Editing a minibinder against an archaeal ASCH domain protein

Target, an ASCH domain-containing protein from Halobacteriales archaeon QS_4_69_34: MSLLFQPEHVESIRAGTKTATRRDWAEAYGRPAVGSVRMAVTEPFTSDDECDCYIAIEDVYRQPLGAMDEADARAEGGYTLTEFRDAWREINGDGAWNGGTVVDVIEFRYVGRRRPTER

Starting binder, 92 residues: GINKEELEKLFEFIEKNDSKEFIEEFIKVLKDKKLSKEEAIEEAKKVLKKYFEGFEEEYKLFTALIESYFDNGDIPEFIEILGFRFLGIKYL

Computed backbone of the complex, before any changes:
Amino acid sequence: MSLLFQPEHVESIRAGTKTATRRDWAEAYGRPAVGSVRMAVTEPFTSDDECDCYIAIEDVYRQPLGAMDEADARAEGGYTLTEFRDAWREINGDGAWNGGTVVDVIEFRYVGRRRPTER
Amino acid sequence: GINKEELEKLFEFIEKNDSKEFIEEFIKVLKDKKLSKEEAIEEAKKVLKKYFEGFEEEYKLFTALIESYFDNGDIPEFIEILGFRFLGIKYL
């Protein structure tokens, strides 16, 4: 499963300033496995030959939006908490920022422009 | 992974029929946190049947694709593809 991001955020991933993303997924579905390497892509249907941003999944957990602090927002790509809330609302709707809303947090690190070789 | 060629047929059908209402209702079902996996499959098929009435061949194709995505753990990626393509969502 690849993860879809805005182009600006892929650049932030490569720079090391974005190390987390939040997704509002139903619990019934699968999550990226901790320790796996995933493509971070700006368009659907990006192949390994085309992808130039790979991330290693370090942690996956659930967090209420209201539990975010300024460090969490910085990890999303250099946001303040206010800026992240505004970006979240723009994507998900003005009523989507509810402190009790529990979302998936995926923490990761950038591992290169090409898929790392396994041993 | 999600096969581009099979999804292009679905995308062409959706675009030709101006089916934003279908996409919104379909994603709403797939994101419903109150549904079990089995309930989500069944509700998704009901939405397909509703919007694909009279399009039996497309209905069968899309039902088979959705069942495959449920079985393979592809639903979250599929939702993001639909949101990107039809709703203009810019993921964080």
């Amino acid at each position: 499963m690849s993860l879809l991001f805005q182009p600006e955020h892929v650049e932030s991933i490569r720079a090391g300033t974005k190390t987390a993303t939040r997704r509002d997924w139903a619990e019934a579905y699968g999550r990226p496995a901790v320790g796996s390497v995933r493509m971070a892509v700006t368009e659907p249907f990006t192949s390994d030959d085309e992808c130039d941003c790979y991330i290693a999944i370090e942690d996956v957990y659930r967090q209420p939006l209201g539990a975010m602090d300024e460090a969490d927002a910085r990890a999303e790509g250099g946001y303040t908490l206010t800026e992240f809330r505004d970006a979240w609302r723009e994507i998900n709707g003005d009523g989507a920022w509810n402190g009790g809303t529990v979302v998936d947090v995926i923490e990761f690190r950038y591992v290169g422009r090409r898929r790392p070789t396994e041993r | 992974g999600i096969n581009k060629e099979e999804l292009e047929k679905l995308f062409e059908f959706i675009e030709k029929n101006d089916s934003k209402e279908f996409i919104e209702e379909f994603i709403k079902v797939l994101k419903d946190k109150k549904l079990s996996k089995e309930e989500a499959i069944e509700e998704a098929k009901k939405v397909l049947k509703k919007y694909f009435e009279g399009f039996e061949e497309e209905y069968k194709l899309f039902t088979a694709l959705i069942e495959s995505y449920f079985d393979n753990g592809d639903i979250p990626e599929f939702i993001e593809i639909l949101g990107f393509r039809f709703l203009g969502i810019k993921y964080l």

The site includes the target's N-terminal residues, the stretch from T21 to Y29, an exposed P44 and F45, and a largely hydrophobic pocket lined by H9, F84, A87, W88 and I91. The binder meets it mainly with helix 1, helix 5, the loop after helix 2 and its C-terminal tail. All structures and binding changes here are computed predictions, not measurements. Every edit is to the binder, and each round is judged against the current lead, initially the starting design.

Round 1. Loop residue D32 grazes target A26, A40 in helix 3 grazes target Y29, and E77 in helix 5 rests on target M1. Would you keep or drop D32V, A40F and E77T? Result: Drop them; predicted binding suffers badly. No reliable pose emerges. Shortening residue 77 may cost its reach to M1, but any of the edits could be responsible.

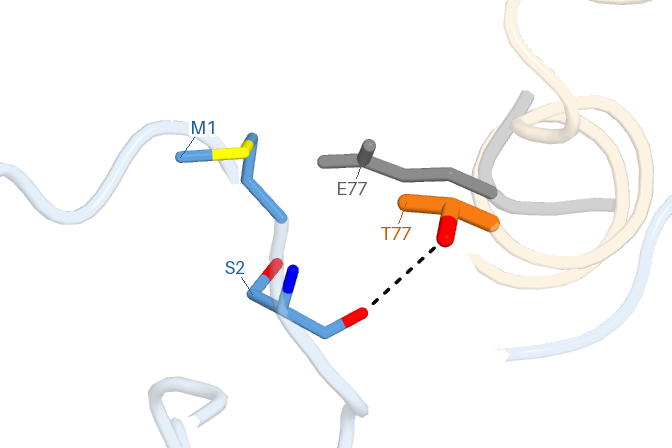
E77T near target M1 and S2, with the old side chain gray, the new one orange and target residues blue. Only one of the repeated predictions is pictured each time, with dashes for its possible hydrogen bonds; the discussion ignores those that don't recur across predictions.

Round 2. In helix 5, binder E80 forms a salt bridge with target R23, and binder F84 lies against target L4, E43 and P44. The binder's last residue, L92, fills the pocket, its backbone hydrogen-bonding to target T21 and R23. Is binding predicted to be better after E80I, F84K and L92Q? Result: No, far worse. The binder cannot be placed with confidence, plausibly because a charge pair and hydrophobic anchors go at once.

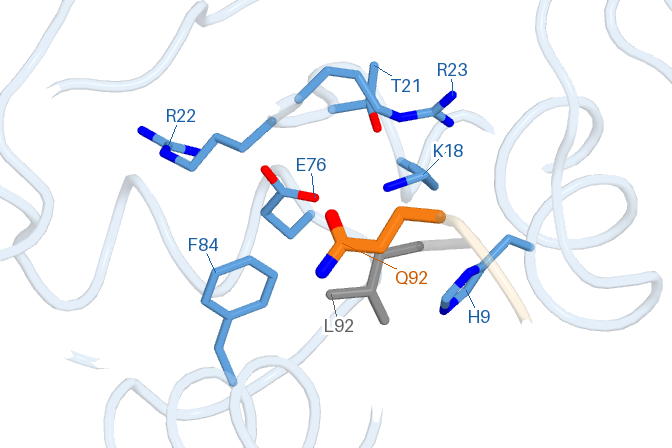
L92Q, overlaid on the earlier pose, with target H9, T21, R23 and F84.

Round 3. E77M replaces the glutamate on target M1, and L92D the leucine in the pocket. Is this variant worse than the current lead? Result: Yes, it is predicted to be much worse. M77 shifts to target S2. D92 forms salt bridges with target K18 and R23, but leaves target F84, A87 and W88 and sits near the like-charged target E76. Binder F11 and I81 also lose target F45. The new polar contacts apparently cannot repay the lost hydrophobic packing.

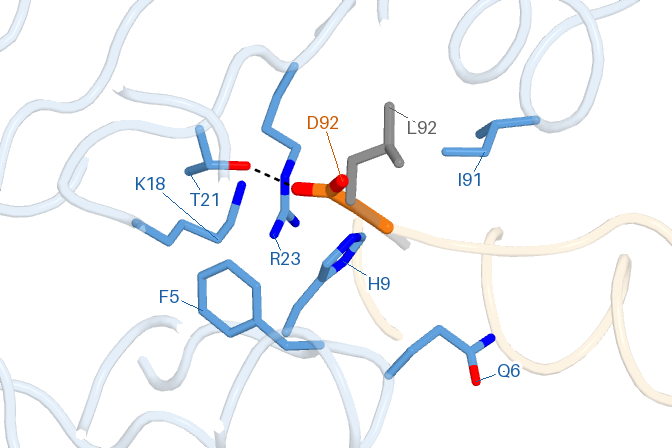
L92D with target H9, K18, T21, R23 and I91.

Round 4. K31, in helix 2, brushes target D24 and A26, while E80 pairs with target R23 and L92 occupies the pocket. Were the binder to carry K31Y, E80I and L92N, how would it fare? Result: Likely far worse than the current lead. Its modelled placement is uncertain. As in round 2, losing the salt bridge while making the pocket residue polar is a reasonable explanation.

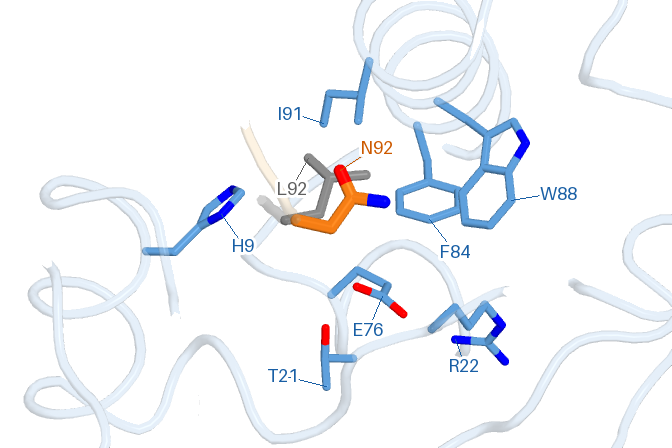
L92N with target H9, F84, W88 and I91.

Round 5. E77 touches target M1, and tail residue K90 lies against target Q6, hydrogen-bonding to it through the backbone. What is the predicted effect of E77D and K90P? Result: Negative, and strongly so. No dependable complex appears. Aspartate shortens the reach toward M1, and proline restricts the tail's backbone; either could matter.

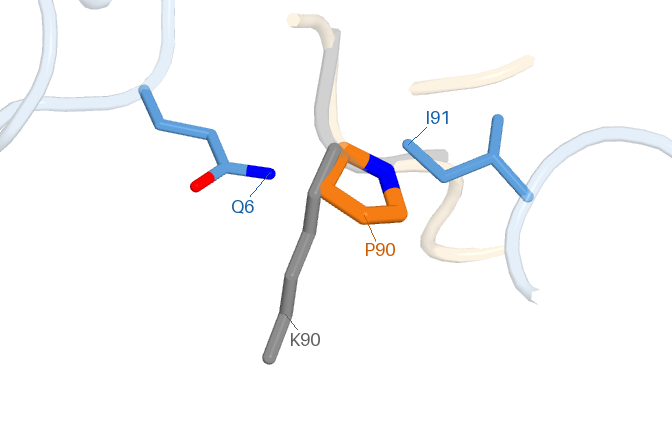
K90P with target Q6 and I91.

Round 6. E8, in helix 1, barely reaches target F45, A40 skims target Y29, and L92 sits in the pocket. What do E8Y, A40L and L92F do to binding? Result: They are predicted to impair it greatly. Y8 stays marginal, L40 and binder I79 settle against Y29, and F92 adds target Y79 to its pocket contacts. E77 loses target M1 and residue 92 its backbone hydrogen bonds, but these changes do not clearly explain so large a drop.

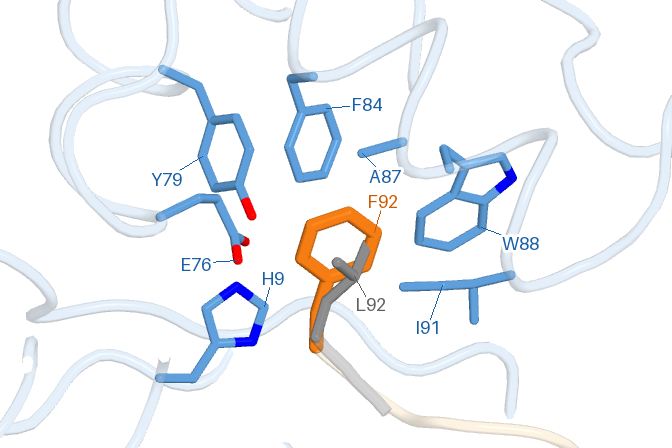
L92F with target H9, Y79, F84, A87, W88 and I91.

Round 7. K31 lightly touches target D24 and A26, and K90 holds target Q6. Next along the tail, Y91 covers target L4 and pairs backbones with Q6. Would you keep or drop K31Y, K90T and Y91L? Result: Drop them; computed binding falls sharply. Y31 leans on D24, T90 hydrogen-bonds to Q6, and L91 retains the tyrosine's partners while adding target R23. The contacts offer no clear cause.

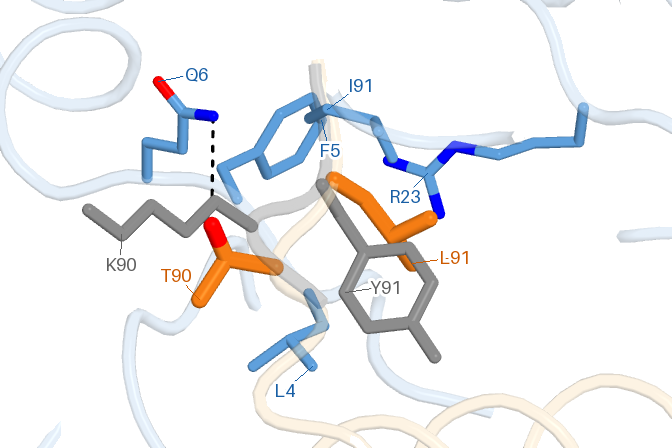
Y91L and K90T with target L4, Q6 and R23.

Round 8. I2, near the binder's N-terminus, grazes target F45. P76 in helix 5 nestles among target M1, W25 and Y29, and K90 contacts target Q6. Is binding better after I2P, P76R and K90I? Result: No, the prediction is far worse, with no trustworthy pose. A long, charged arginine probably fits poorly in the proline's hydrophobic niche, though its effect is not isolated.

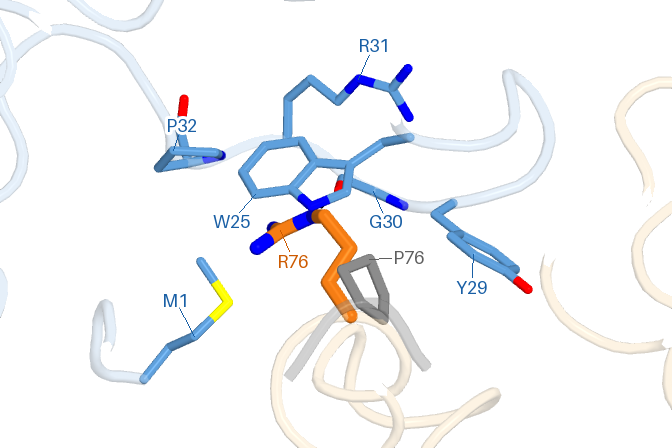
P76R with target M1, W25 and Y29.

Round 9. K31R alters the lysine beside target D24 and A26, and Y91R the tyrosine on target L4 and Q6. Is this variant worse than the current lead? Result: Yes, far worse in the model. R31 remains peripheral. R91 still touches L4, but loses the backbone pairing with Q6 and brings its positive charge up against target R23, whose hydrogen bond to binder L92 disappears. Repulsion may contribute.

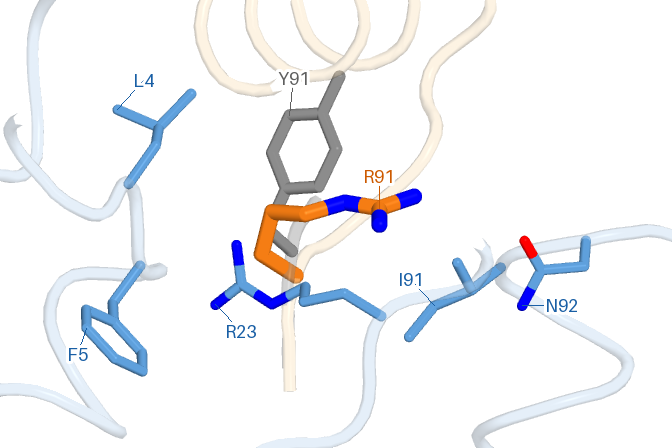
Y91R with target L4, F5 and R23.

Round 10. E8 and A40 lie at the interface's edge, just reaching target F45 and Y29, respectively. How would a binder carrying E8R and A40L fare? Result: Likely better, and it becomes the current lead. R8 makes no lasting target contact, and L40 only skims target A26, A28 and Y29. Elsewhere, binder K33 leaves A26, while E77 gains packing and a hydrogen bond to the backbone of target S2. The benefit may be indirect, and neither edit can claim it alone.

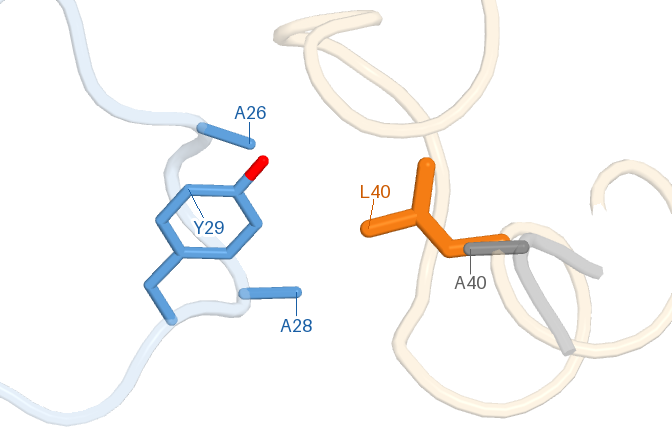
A40L with target A26, A28 and Y29.

Round 11. Loop residue K33 forms a salt bridge with target D24 and a hydrogen bond to the backbone of target V102, despite lying near target R62. S36, in the same loop, brushes target A28, and Y91 lies on target L4 and Q6. What is the predicted effect of K33M, S36G and Y91R? Result: Heavily negative. The model finds no convincing placement. Methionine cannot make the lysine's polar bonds, glycine may loosen the loop, and R91 may again repel target R23.

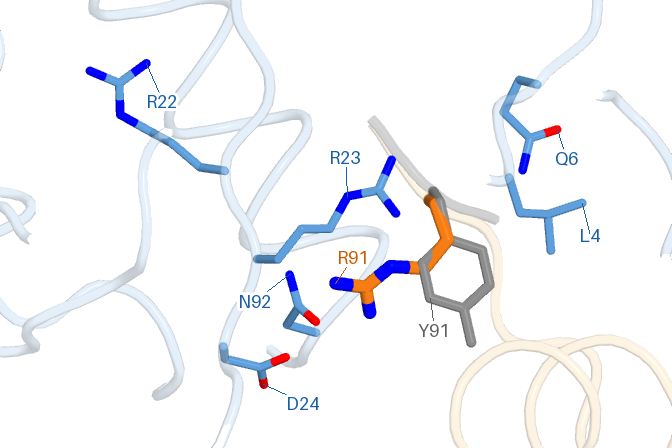
Y91R with target L4, Q6 and R23.

Round 12. D74, in helix 5, grazes target M1, E77 holds target M1 and S2, and L92 fills the pocket. What do D74N, E77D and L92G do to binding? Result: They are expected to weaken it severely. N74 packs against M1, but D77 hardly reaches S2 and binder P76 loses M1. G92 offers only backbone hydrogen bonds, to target K18 and T21. The emptied pocket is a likely cost.

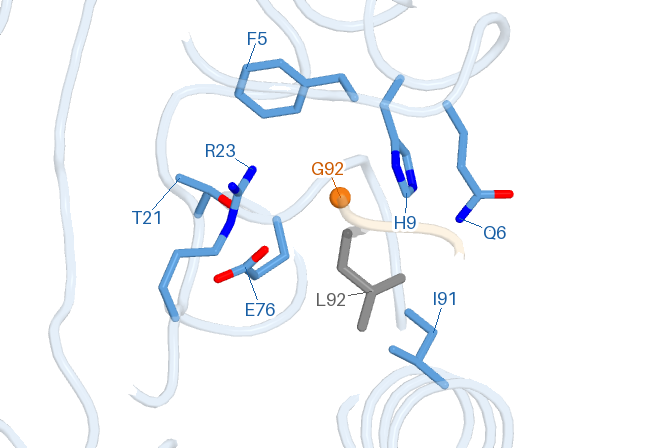
L92G with target H9, T21, R23 and I91.

Round 13. N72, in helix 4, has no stable target contact, while E77 lies against target M1 and S2. Would you keep or drop N72S and E77D? Result: Drop them; predicted binding suffers greatly. S72 stays clear of the target. D77 keeps the hydrogen bond to the S2 backbone but loses its packing, and P76 again leaves M1. This suggests that glutamate's extra methylene matters, although N72S could affect the binder's fold.

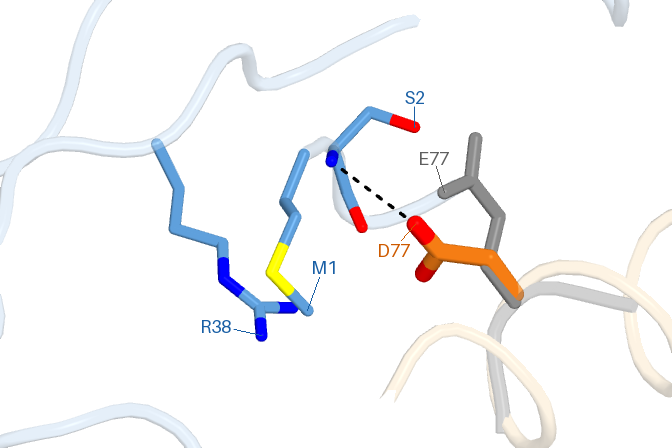
E77D with target M1 and S2.

Round 14. In helix 2, L30 hydrogen-bonds through its backbone to target Y29, and K31 brushes target D24, A26 and Y29. Is binding better after L30M and K31H? Result: Not better; the prediction is about unchanged, and the current lead stays. M30 keeps the hydrogen bond, which presumably needs no particular side chain. H31 adds one to the D24 backbone without evident benefit.

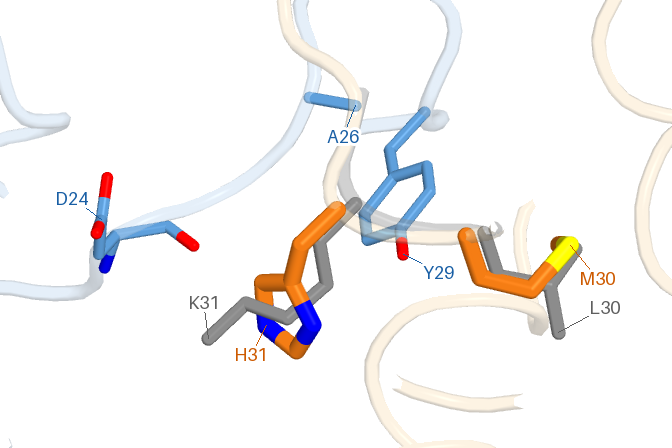
K31H and L30M with target D24, A26 and Y29.

Round 15. E77 grips target M1 and S2, and Y91 covers target L4 while pairing backbones with target Q6. Is the variant with E77D and Y91S worse than the current lead? Result: Yes, it is predicted to be far worse. Hydrogen bonds to S2 and Q6 remain, but neither smaller side chain keeps its packing, and P76 loses M1 once more. Hydrogen bonds alone seem insufficient here.

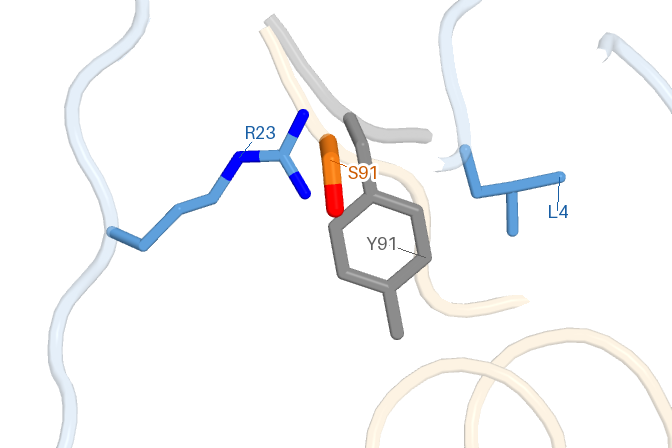
Y91S with target L4 and R23.

Round 16. The L30 backbone bonds to target Y29, D74 just reaches target M1, and L92 fills the pocket, its backbone bonded to target T21. How would a binder carrying L30V, D74E and L92F fare? Result: Likely better, so it becomes the current lead. V30 keeps its bond, the longer E74 packs against M1, and F92 extends to target Y79. This fuller packing may outweigh the loss of the T21 bond and of Y91's backbone pairing with target Q6. L92F also appears in round 6's setback, so accompanying edits evidently matter.

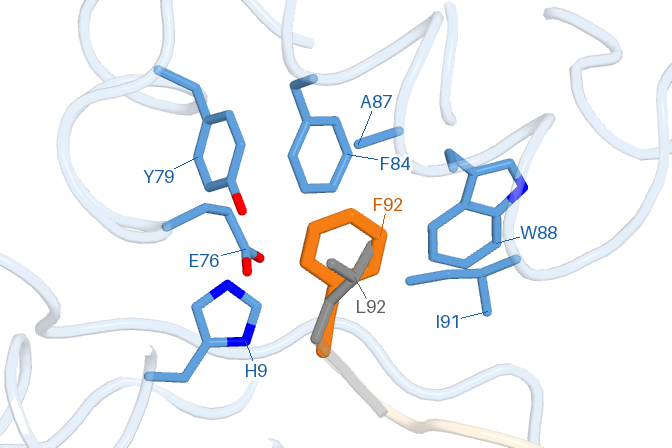
L92F with target H9, Y79, F84, A87, W88 and I91.

Round 17. I2 barely meets target F45, and loop residue S19 has no steady partner on the target. What is the predicted effect of I2V and S19G? Result: Negative. Neither new residue holds a target contact. Binder I81 loses F45, although K4, E77 and E80 gain contacts with target F45, S2 and W25, respectively. Thinner packing around F45 or a more flexible loop might be responsible.

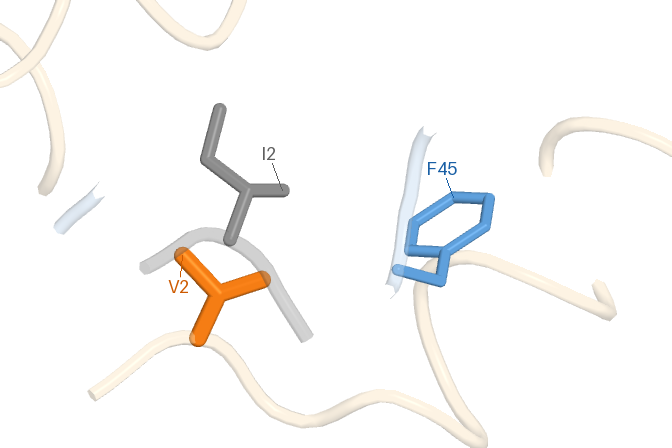
I2V with target F45.

Round 18. K31 now hydrogen-bonds to the backbone of target D24, and K90 rests against target Q6. What do K31R and K90P do to binding? Result: They are predicted to impair it severely, leaving no credible pose. Proline may misdirect the tail, as in round 5, but K31R also appears in round 9's setback, so the cause stays open.

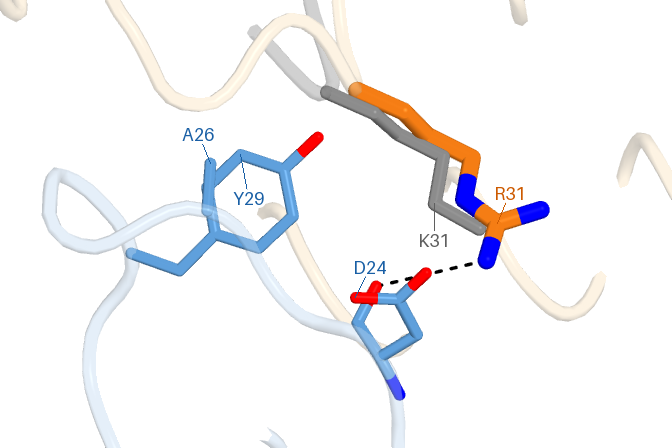
K31R with target D24, A26 and Y29.

The best design is that of round 16, carrying E8R, L30V, A40L, D74E and L92F. It has a confidently modelled interface and is predicted to bind far better than the start.

Final binder: GINKEELRKLFEFIEKNDSKEFIEEFIKVVKDKKLSKEELIEEAKKVLKKYFEGFEEEYKLFTALIESYFDNGEIPEFIEILGFRFLGIKYF

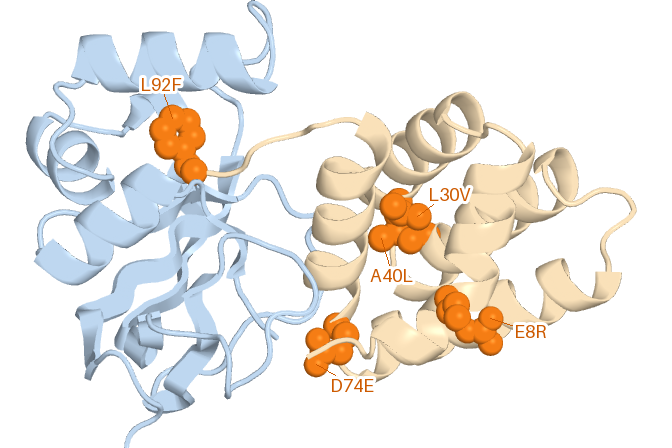
The final complex, with the target pale blue, the binder pale orange and side chains that differ from the start as orange spheres.

What does this target want? Because edits come in groups, preferences at single positions remain inferences. The predictions favor a large hydrophobic residue, leucine or phenylalanine, at binder position 92, filling the pocket around target W88. They favor keeping K90 and Y91 against target Q6 and L4. Along binder helix 5, they favor long glutamates at 74 and 77 against the target's N-terminus, compact P76 among target M1, W25 and Y29, and acidic E80 opposite target R23. Hydrophobic binder residues L7, F11, I81 and F84 cover the patch around target P44 and F45, binder F70 and I75 meet target Y29, and basic K33 pairs with target D24. Binder position 30 tolerates several hydrophobic side chains.

The predictions disfavor variants with a polar residue or glycine at 92, proline at 90, arginine at 76 or 91, or a shorter side chain at 77. New hydrogen bonds and salt bridges do not appear to make up for lost hydrophobic packing.